# Substitutions in a minibinder against a 2-oxoacid:acceptor oxidoreductase family protein

Target sequence: MREEIICAGFGGQGVMLLGRVIAQAALKENRHVTWIPSYGAAMRGGCAFCTVVISDREIASPYVDKCDTLFVFNQPSWDKFKAKVRKGGLVLFNSSLIKAQQPPRQLRIRKLPFTETAFSLGEVRVANMAALGAFLKEKNILKYKTVLDVFSEITPRHKLHLLEVNKKALEKGYRGW

Starting binder sequence: RPQHFRPPFEIFDPRGIRSYLADLLVDEDGNAHMIIADLDDNGKVIFDEPVDNYPPGGDYDDFLRALDRVFRRVFR

The predicted pose of the binder on its target:
């Protein structure tokens, strides 16, 4: 098994964290992973991104030319990365912030209002975890419980409310609307 | 000054998470040289060799392709 993922959006903290959570979950499931963030000038134009490669074997090529799965949270990221999705590839598409009038037919696009969902939970920064929940529903790459275990490991003791909001966001994305 | 792309990157395998830094230096003649350091071993340089076919004024995607070309040699 090999899965090539691009996570793209604004800011970078939510996008980078999303990629790292995916990578840590894959490691807990005994898989090989590379995580490579965008940096410096590559982050200009309102687009921050990272690439994650997951494999059952050692990774000899971490370069992602066309991905199997794209997480996209804002319009500039969609405009930049829509052509970098493999035929039949999955797109987790933040309909709260992105308009796509005629998306390519060869893509499996899941349009969900991730940012609005995060607002309804009282924490806008958890839109990324709602998208992760939708990914877990659409593909059997990672187990839901493994992601919950990662949340528990990465959440500082003094921020346990964040753990609960992340879990709620994940569940909302997984169950759908 | 020449523009540097020095991303940290991470490899996850059954032994854990290990962090590296890739640094690409381009001289005045456009010749590229890749340095990879192990951030978990006090920045010990583990790779320091020329990289062929790096385009003049290369962007971040060109840097990632250069890293990809050496990756197997470094991590085997």
């Amino acid at each position: 098994m090999r899965e090539e993922i691009i996570c793209a959006g604004f800011g970078g903290q939510g996008v980078m964290l999303l990629g790292r959570v995916i990578a840590q979950a894959a490691l807990k499931e005994n898989r090989h992973v590379t995580w490579i963030p965008s940096y410096g000038a590559a982050m200009r134009g309102g687009c921050a991104f990272c690439t994650v490669v997951i494999s059952d074997r050692e990774i000899a090529s971490p370069y992602v030319d066309k991905c199997d799965t794209l997480f996209v949270f804002n319009q500039p990221s969609w405009d930049k990365f829509k052509a970098k999705v493999r035929k039949g590839g999955l797109v987790l598409f933040n309909s709260s912030l992105i308009k796509a009038q005629q998306p390519p037919r060869q893509l499996r696009i899941r349009k969900l209002p991730f940012t609005e969902t995060a607002f309804s939970l009282g924490e806008v920064r958890v839109a990324n975890m709602a998208a992760l929940g939708a990914f877990l529903k659409e593909k059997n790459i990672l187990k839901y419980k493994t992601v919950l275990d990662v949340f528990s490991e990465i959440t500082p003791r003094h921020k346990l409310h964040l753990l609960e909001v992340n879990k709620k966001a994940l569940e909302k994305g997984y169950r759908g609307w | 000054r020449p523009q540097h792309f020095r991303p940290p990157f991470e490899i996850f395998d059954p032994r854990g998470i290990r962090s590296y830094l890739a640094d690409l230096l381009v001289d005045e003649d456009g010749n590229a040289h890749m340095i990879i350091a192990d951030l978990d071993d006090n920045g010990k340089v583990i790779f320091d060799e020329p990289v062929d076919n790096y385009p003049p004024g290369g962007d971040y995607d060109d840097f990632l392709r250069a890293l990809d070309r050496v990756f197997r040699r470094v991590f085997r």

The target, possibly a single domain, comes from an Omnitrophica bacterium. The binder's first strand pairs with the target strand carrying Val33 and Trp35, while its helix lies against the target loop around Ala60 to Tyr63. All structures and binding effects described here are computed, not measured. Each variant is built on the running best, initially the starting binder, and substitutions are carried forward only where stated.

## Phe71Tyr

Phe71, in the binder's helix, rests against target Ala60 and Pro62. With Phe71Tyr, the predicted hold on the target is essentially unchanged. Tyrosine keeps both contacts and reaches target Thr34, so the ring seems to matter more than the hydroxyl.

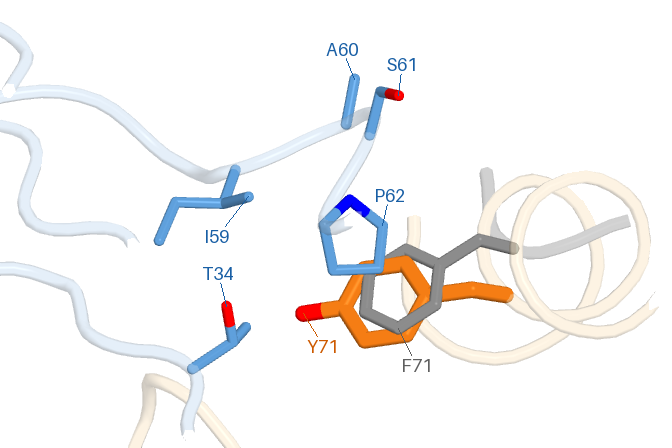
Phe71Tyr near target Thr34, Ala60 and Pro62, with the old side chain gray, the new one orange and target residues blue. Here and below, any dashes link polar atoms that lie close in one sampled model; the discussion ignores those that don't recur across predictions.

## Arg6Asn and Phe71Lys

Arg6, in the binder's first strand, grazes target Tyr39, while Phe71 covers target Ala60 and Pro62. With both substitutions, the binder likely ranks below the running best. No reliable binding geometry emerges. Replacing a ring with a charged chain on a nonpolar patch could be responsible, but the two effects cannot be separated.

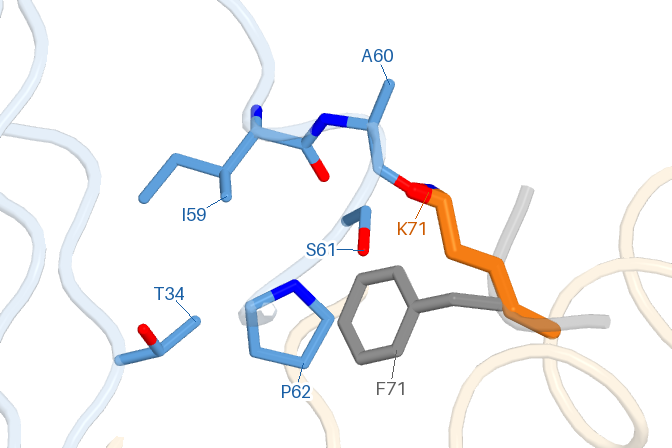
Phe71Lys with target Thr34 and Ile59 to Pro62.

## Pro7Ala and Phe71Tyr

Pro7, in the binder's first strand, leans on target Tyr39, and Phe71 on target Ala60 and Pro62. Together, these substitutions raise predicted affinity greatly, and the variant becomes the running best.

Ala7 only brushes target Ile36, but binder Pro8 now meets target Pro37. Tyr71 keeps the ring contacts and hydrogen-bonds to the backbone of target Ile59. Binder Phe12 loses target Gln24, and binder Tyr60 loses a hydrogen bond to the target's Pro37 backbone. Since Phe71Tyr alone made little difference, Pro7Ala is the probable cause, perhaps because removing proline's constraint lets the strand settle better.

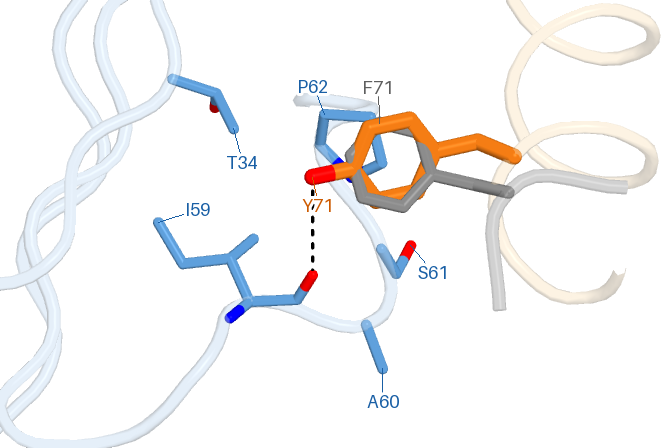
Phe71Tyr with target Thr34 and Ile59 to Pro62.

## Ile11Val and Tyr71Val

Ile11, in the binder's first strand, lightly contacts target Val33 and Thr34, while Tyr71 engages target Ile59, Ala60 and Pro62. If both become valine, binding is likely to be far poorer. The binder cannot be placed with confidence. Valine is shorter than either residue and ill suited to helices, so either change could contribute.

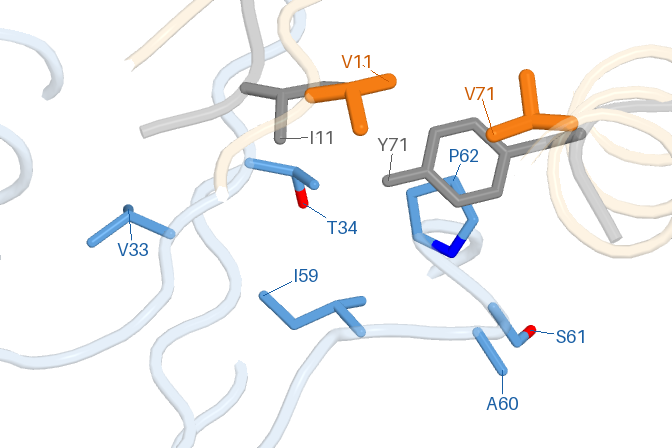
Tyr71Val and Ile11Val laid onto the earlier design's pose, near target Val33, Thr34, Ala60 and Pro62.

## Glu10Ser

Binder Glu10 forms a salt bridge with target Arg20, lies against target Trp35 and pairs with its backbone. Glu10Ser probably leaves the binder holding the target about as tightly. Only the backbone hydrogen bond survives, suggesting that strand pairing is this position's main contribution.

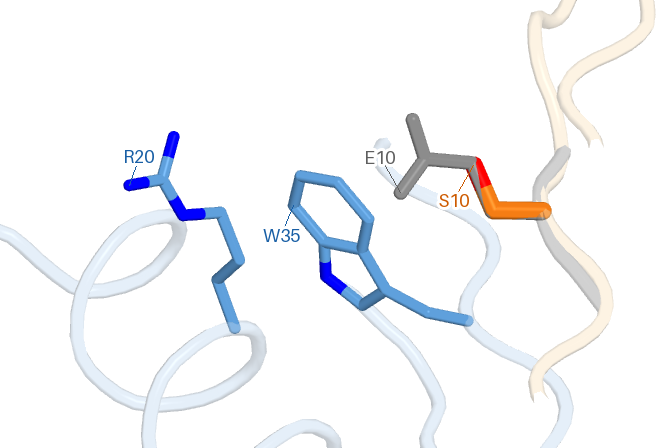
Glu10Ser with target Arg20 and Trp35.

## Tyr60Trp and Arg72Ile

In the binder's helix, Tyr60 sits against target Ala42 and Phe49, and Arg72 skims target Ala60 and Ser61. With these substitutions, the modelled hold loosens sharply. No dependable complex is obtained. Tryptophan may be too bulky for the space tyrosine fills, although Arg72Ile could share responsibility.

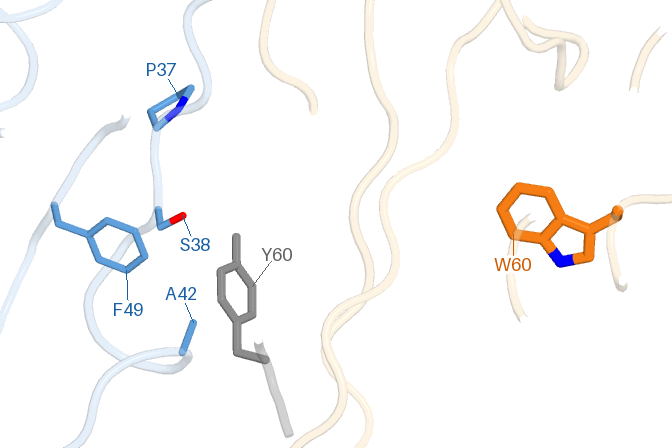
Tyr60Trp laid onto the earlier design's pose, near target Pro37, Ser38, Ala42 and Phe49.

## Glu10Ala and Phe12Leu

Binder Glu10 contacts target Arg20 and Trp35. Along the same strand, Phe12 fits against target Ala23, Leu27 and Val33 and pairs with the Val33 backbone. With both substitutions, the binder likely ranks alongside the running best. Ala10 keeps only its backbone bond, while Leu12 retains all these phenylalanine contacts. This hydrophobic patch apparently accepts an aliphatic side chain as readily as a ring.

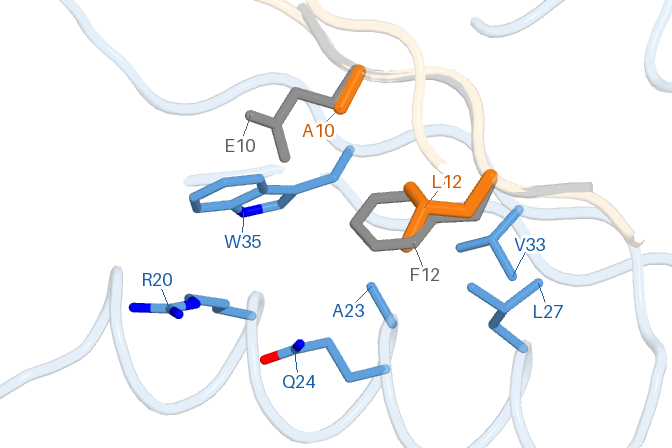
Phe12Leu and Glu10Ala with target Arg20, Ala23, Leu27, Val33 and Trp35.

## Ile11Ala and Phe12Leu

Binder Ile11 has only marginal contact with target Val33 and Thr34, whereas Phe12 is seated on target Ala23, Leu27 and Val33. This pair of substitutions lowers predicted affinity greatly, and the binder's placement becomes uncertain. Leu12 was tolerated in the previous variant, so suspicion falls on Ile11Ala. Isoleucine's sparse target contacts do not explain this; it may instead support the binder's own strand.

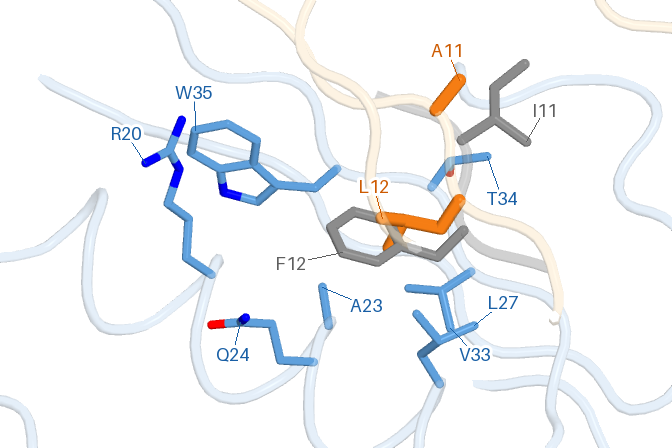
Phe12Leu and Ile11Ala with target Ala23, Leu27, Val33 and Thr34.

## Tyr71Ser

Binder Tyr71 covers target Ala60 and Pro62 and bonds to the target's Ile59 backbone. If Tyr71Ser is made, binding is likely to be much poorer. Serine reaches only target Ser61. Although binder Phe9 gains target Pro62, binder Tyr60 loses target Ala42 and binder Asp61 loses target Tyr63. The ring therefore seems to steady the whole helix on the target.

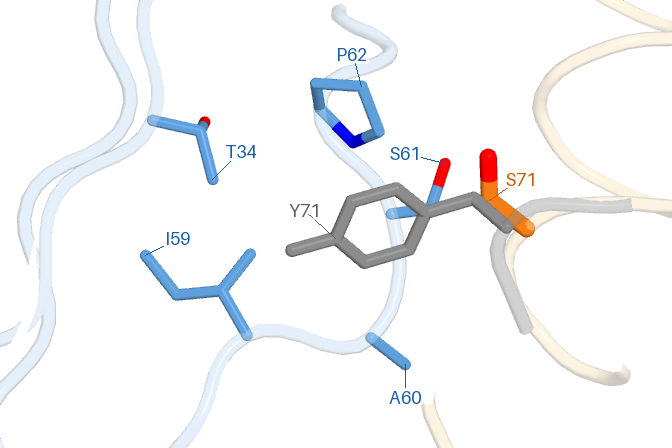
Tyr71Ser with target Thr34 and Ile59 to Pro62.

## Tyr71Phe and Arg76Lys

Binder Tyr71 contacts target Ile59, Ala60 and Pro62, while the terminal Arg76 has no lasting partner on the target. These substitutions probably leave binding about as tight. Phe71 lies on target Thr34, Ala60 and Pro62, and Lys76 grazes target Glu58. Binder Phe12 and Leu64 also pick up target Gln24 and Phe49, respectively. The tyrosine's hydrogen bond appears dispensable.

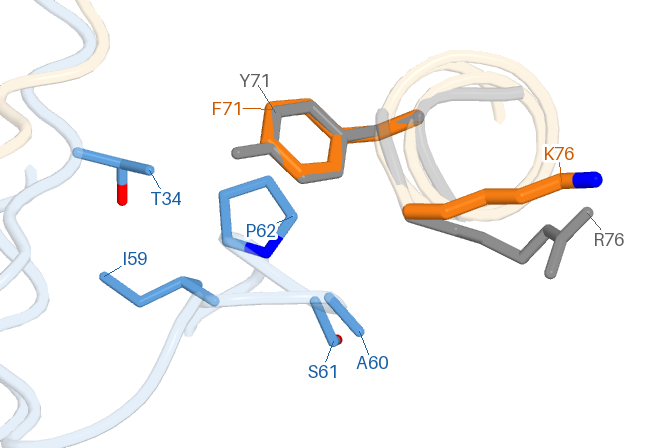
Tyr71Phe and Arg76Lys, in a view showing target Thr34 and Ile59 to Pro62.

## Phe9Tyr and Arg65Glu

Phe9, in the binder's first strand, rests on target Ile36. Arg65, in its helix, lies against and hydrogen-bonds to target Tyr63 and forms a salt bridge with target Asp65. With both substitutions, the predicted hold loosens markedly. No trustworthy arrangement is found. Glutamate would be expected to repel the target's aspartate, but a hydroxyl beside nonpolar Ile36 might also be costly.

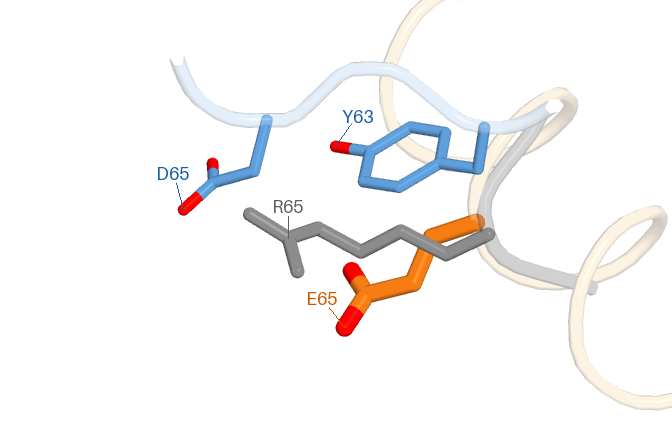
Arg65Glu with target Tyr63 and Asp65.

## Leu64Phe

Leu64, in the binder's helix, sits against target Tyr63. With Leu64Phe, the binder likely ranks below the running best. Phenylalanine keeps that contact and adds target Ile36, while binder Arg72 gains a hydrogen bond to target Ser61. These additions do not explain the decline, though the larger ring may crowd the interface.

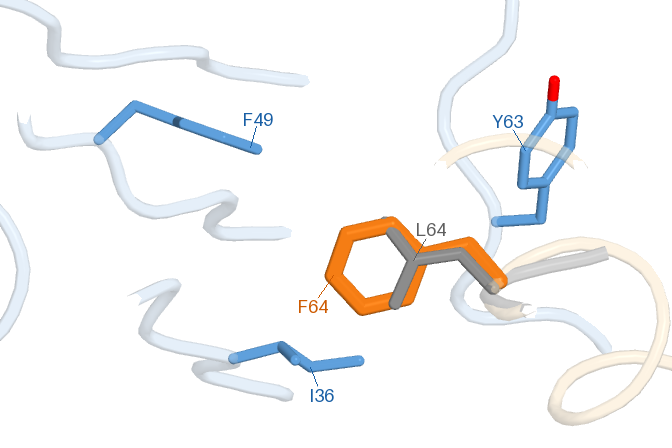
Leu64Phe with target Ile36, Phe49 and Tyr63.

## Ile17Leu

Ile17, in the binder's second strand, presses against target Leu27. Ile17Leu lowers predicted affinity greatly. Leucine makes only glancing contact there, and a gained hydrogen bond between binder Arg72 and target Ser61 does not compensate. Isoleucine's branch near the backbone probably suits both the strand and the fit against Leu27.

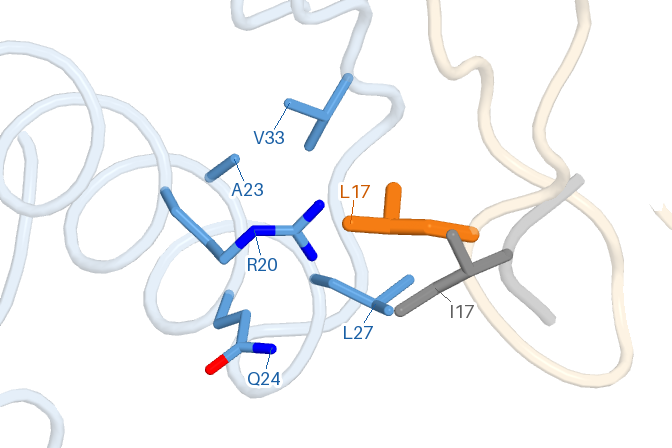
Ile17Leu with target Arg20, Ala23, Gln24, Leu27 and Val33.

## Pro14Ser

Pro14, in the loop after the binder's first strand, brushes target Leu27 and His32. If Pro14Ser is made, binding is likely to be better, and this variant becomes the running best. Serine has no persistent target contact. Binder Phe12 regains target Gln24 and binder Arg72 bonds to target Ser61, but both contacts have appeared without any benefit. A more flexible loop may let the neighbouring strands seat better.

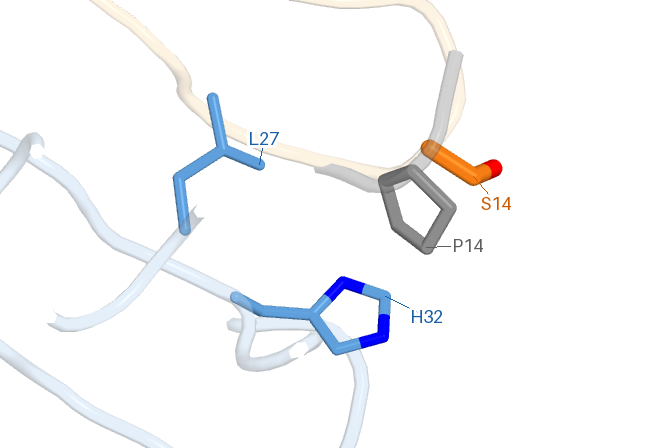
Pro14Ser with target Leu27 and His32.

## Ile11Phe

Binder Ile11 now makes only slight contact with target Val33. Ile11Phe probably leaves the binder holding the target far less tightly, and its position cannot be assigned reliably. Target contacts again offer little explanation. With valine and alanine also present in much weaker predicted binders, isoleucine's particular size and shape may be needed to support the pairing strand.

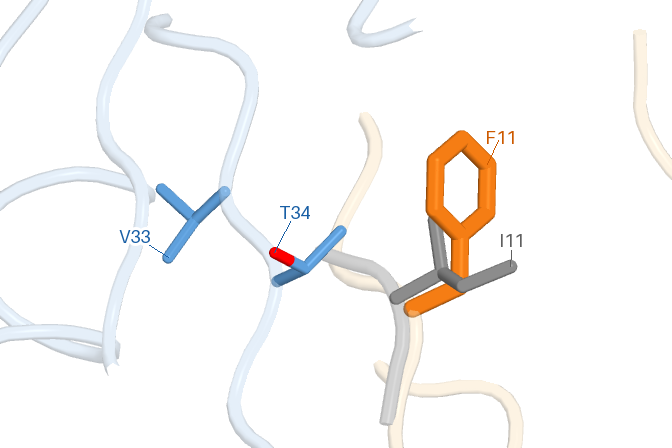
Ile11Phe with target Val33 and Thr34.

## The best design and what the target favors

The best design carries Pro7Ala, Pro14Ser and Phe71Tyr. It is predicted to bind far better than the starting binder, with a confidently modelled interface.

Final binder sequence: RPQHFRAPFEIFDSRGIRSYLADLLVDEDGNAHMIIADLDDNGKVIFDEPVDNYPPGGDYDDFLRALDRVYRRVFR

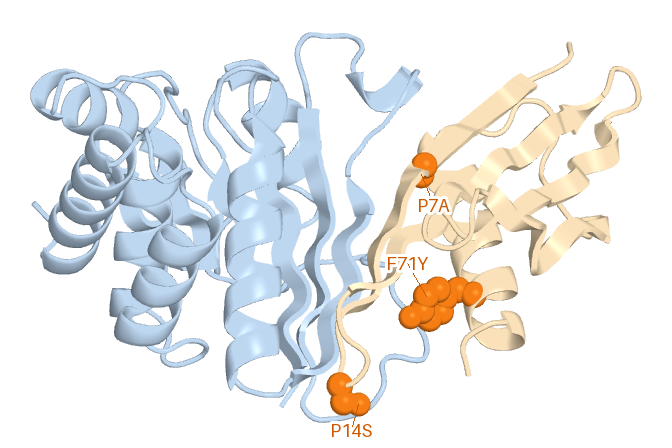
The final complex, with the target pale blue, the binder pale orange and side chains that differ from the start as orange spheres.

The predictions favor a binder strand paired through positions 10 and 12 with the backbone of target Trp35 and Val33. Position 10 accepts glutamate, serine or alanine, while position 12 suits phenylalanine or leucine against target Ala23, Leu27 and Val33. Isoleucine is preferred at binder positions 11 and 17. Alanine at 7 and serine at 14 are favored over proline, although neither makes much target contact.

On the binder's helix, the predictions favor phenylalanine or tyrosine at 71, over target Ala60 and Pro62, and leucine at 64, against target Tyr63. Binder Asp61, Arg65 and Asp68 surround that tyrosine with polar contacts, while binder Tyr60 meets target Ala42 and Phe49, and binder Phe9 meets target Ile36. These are reasonable to retain, though none was varied alone.

The clearest choices to avoid are serine at binder position 71, leucine at 17, and phenylalanine at 11 or 64. Tryptophan at 60 and an acidic residue facing target Asp65 are also suspect, on the weaker evidence of paired substitutions.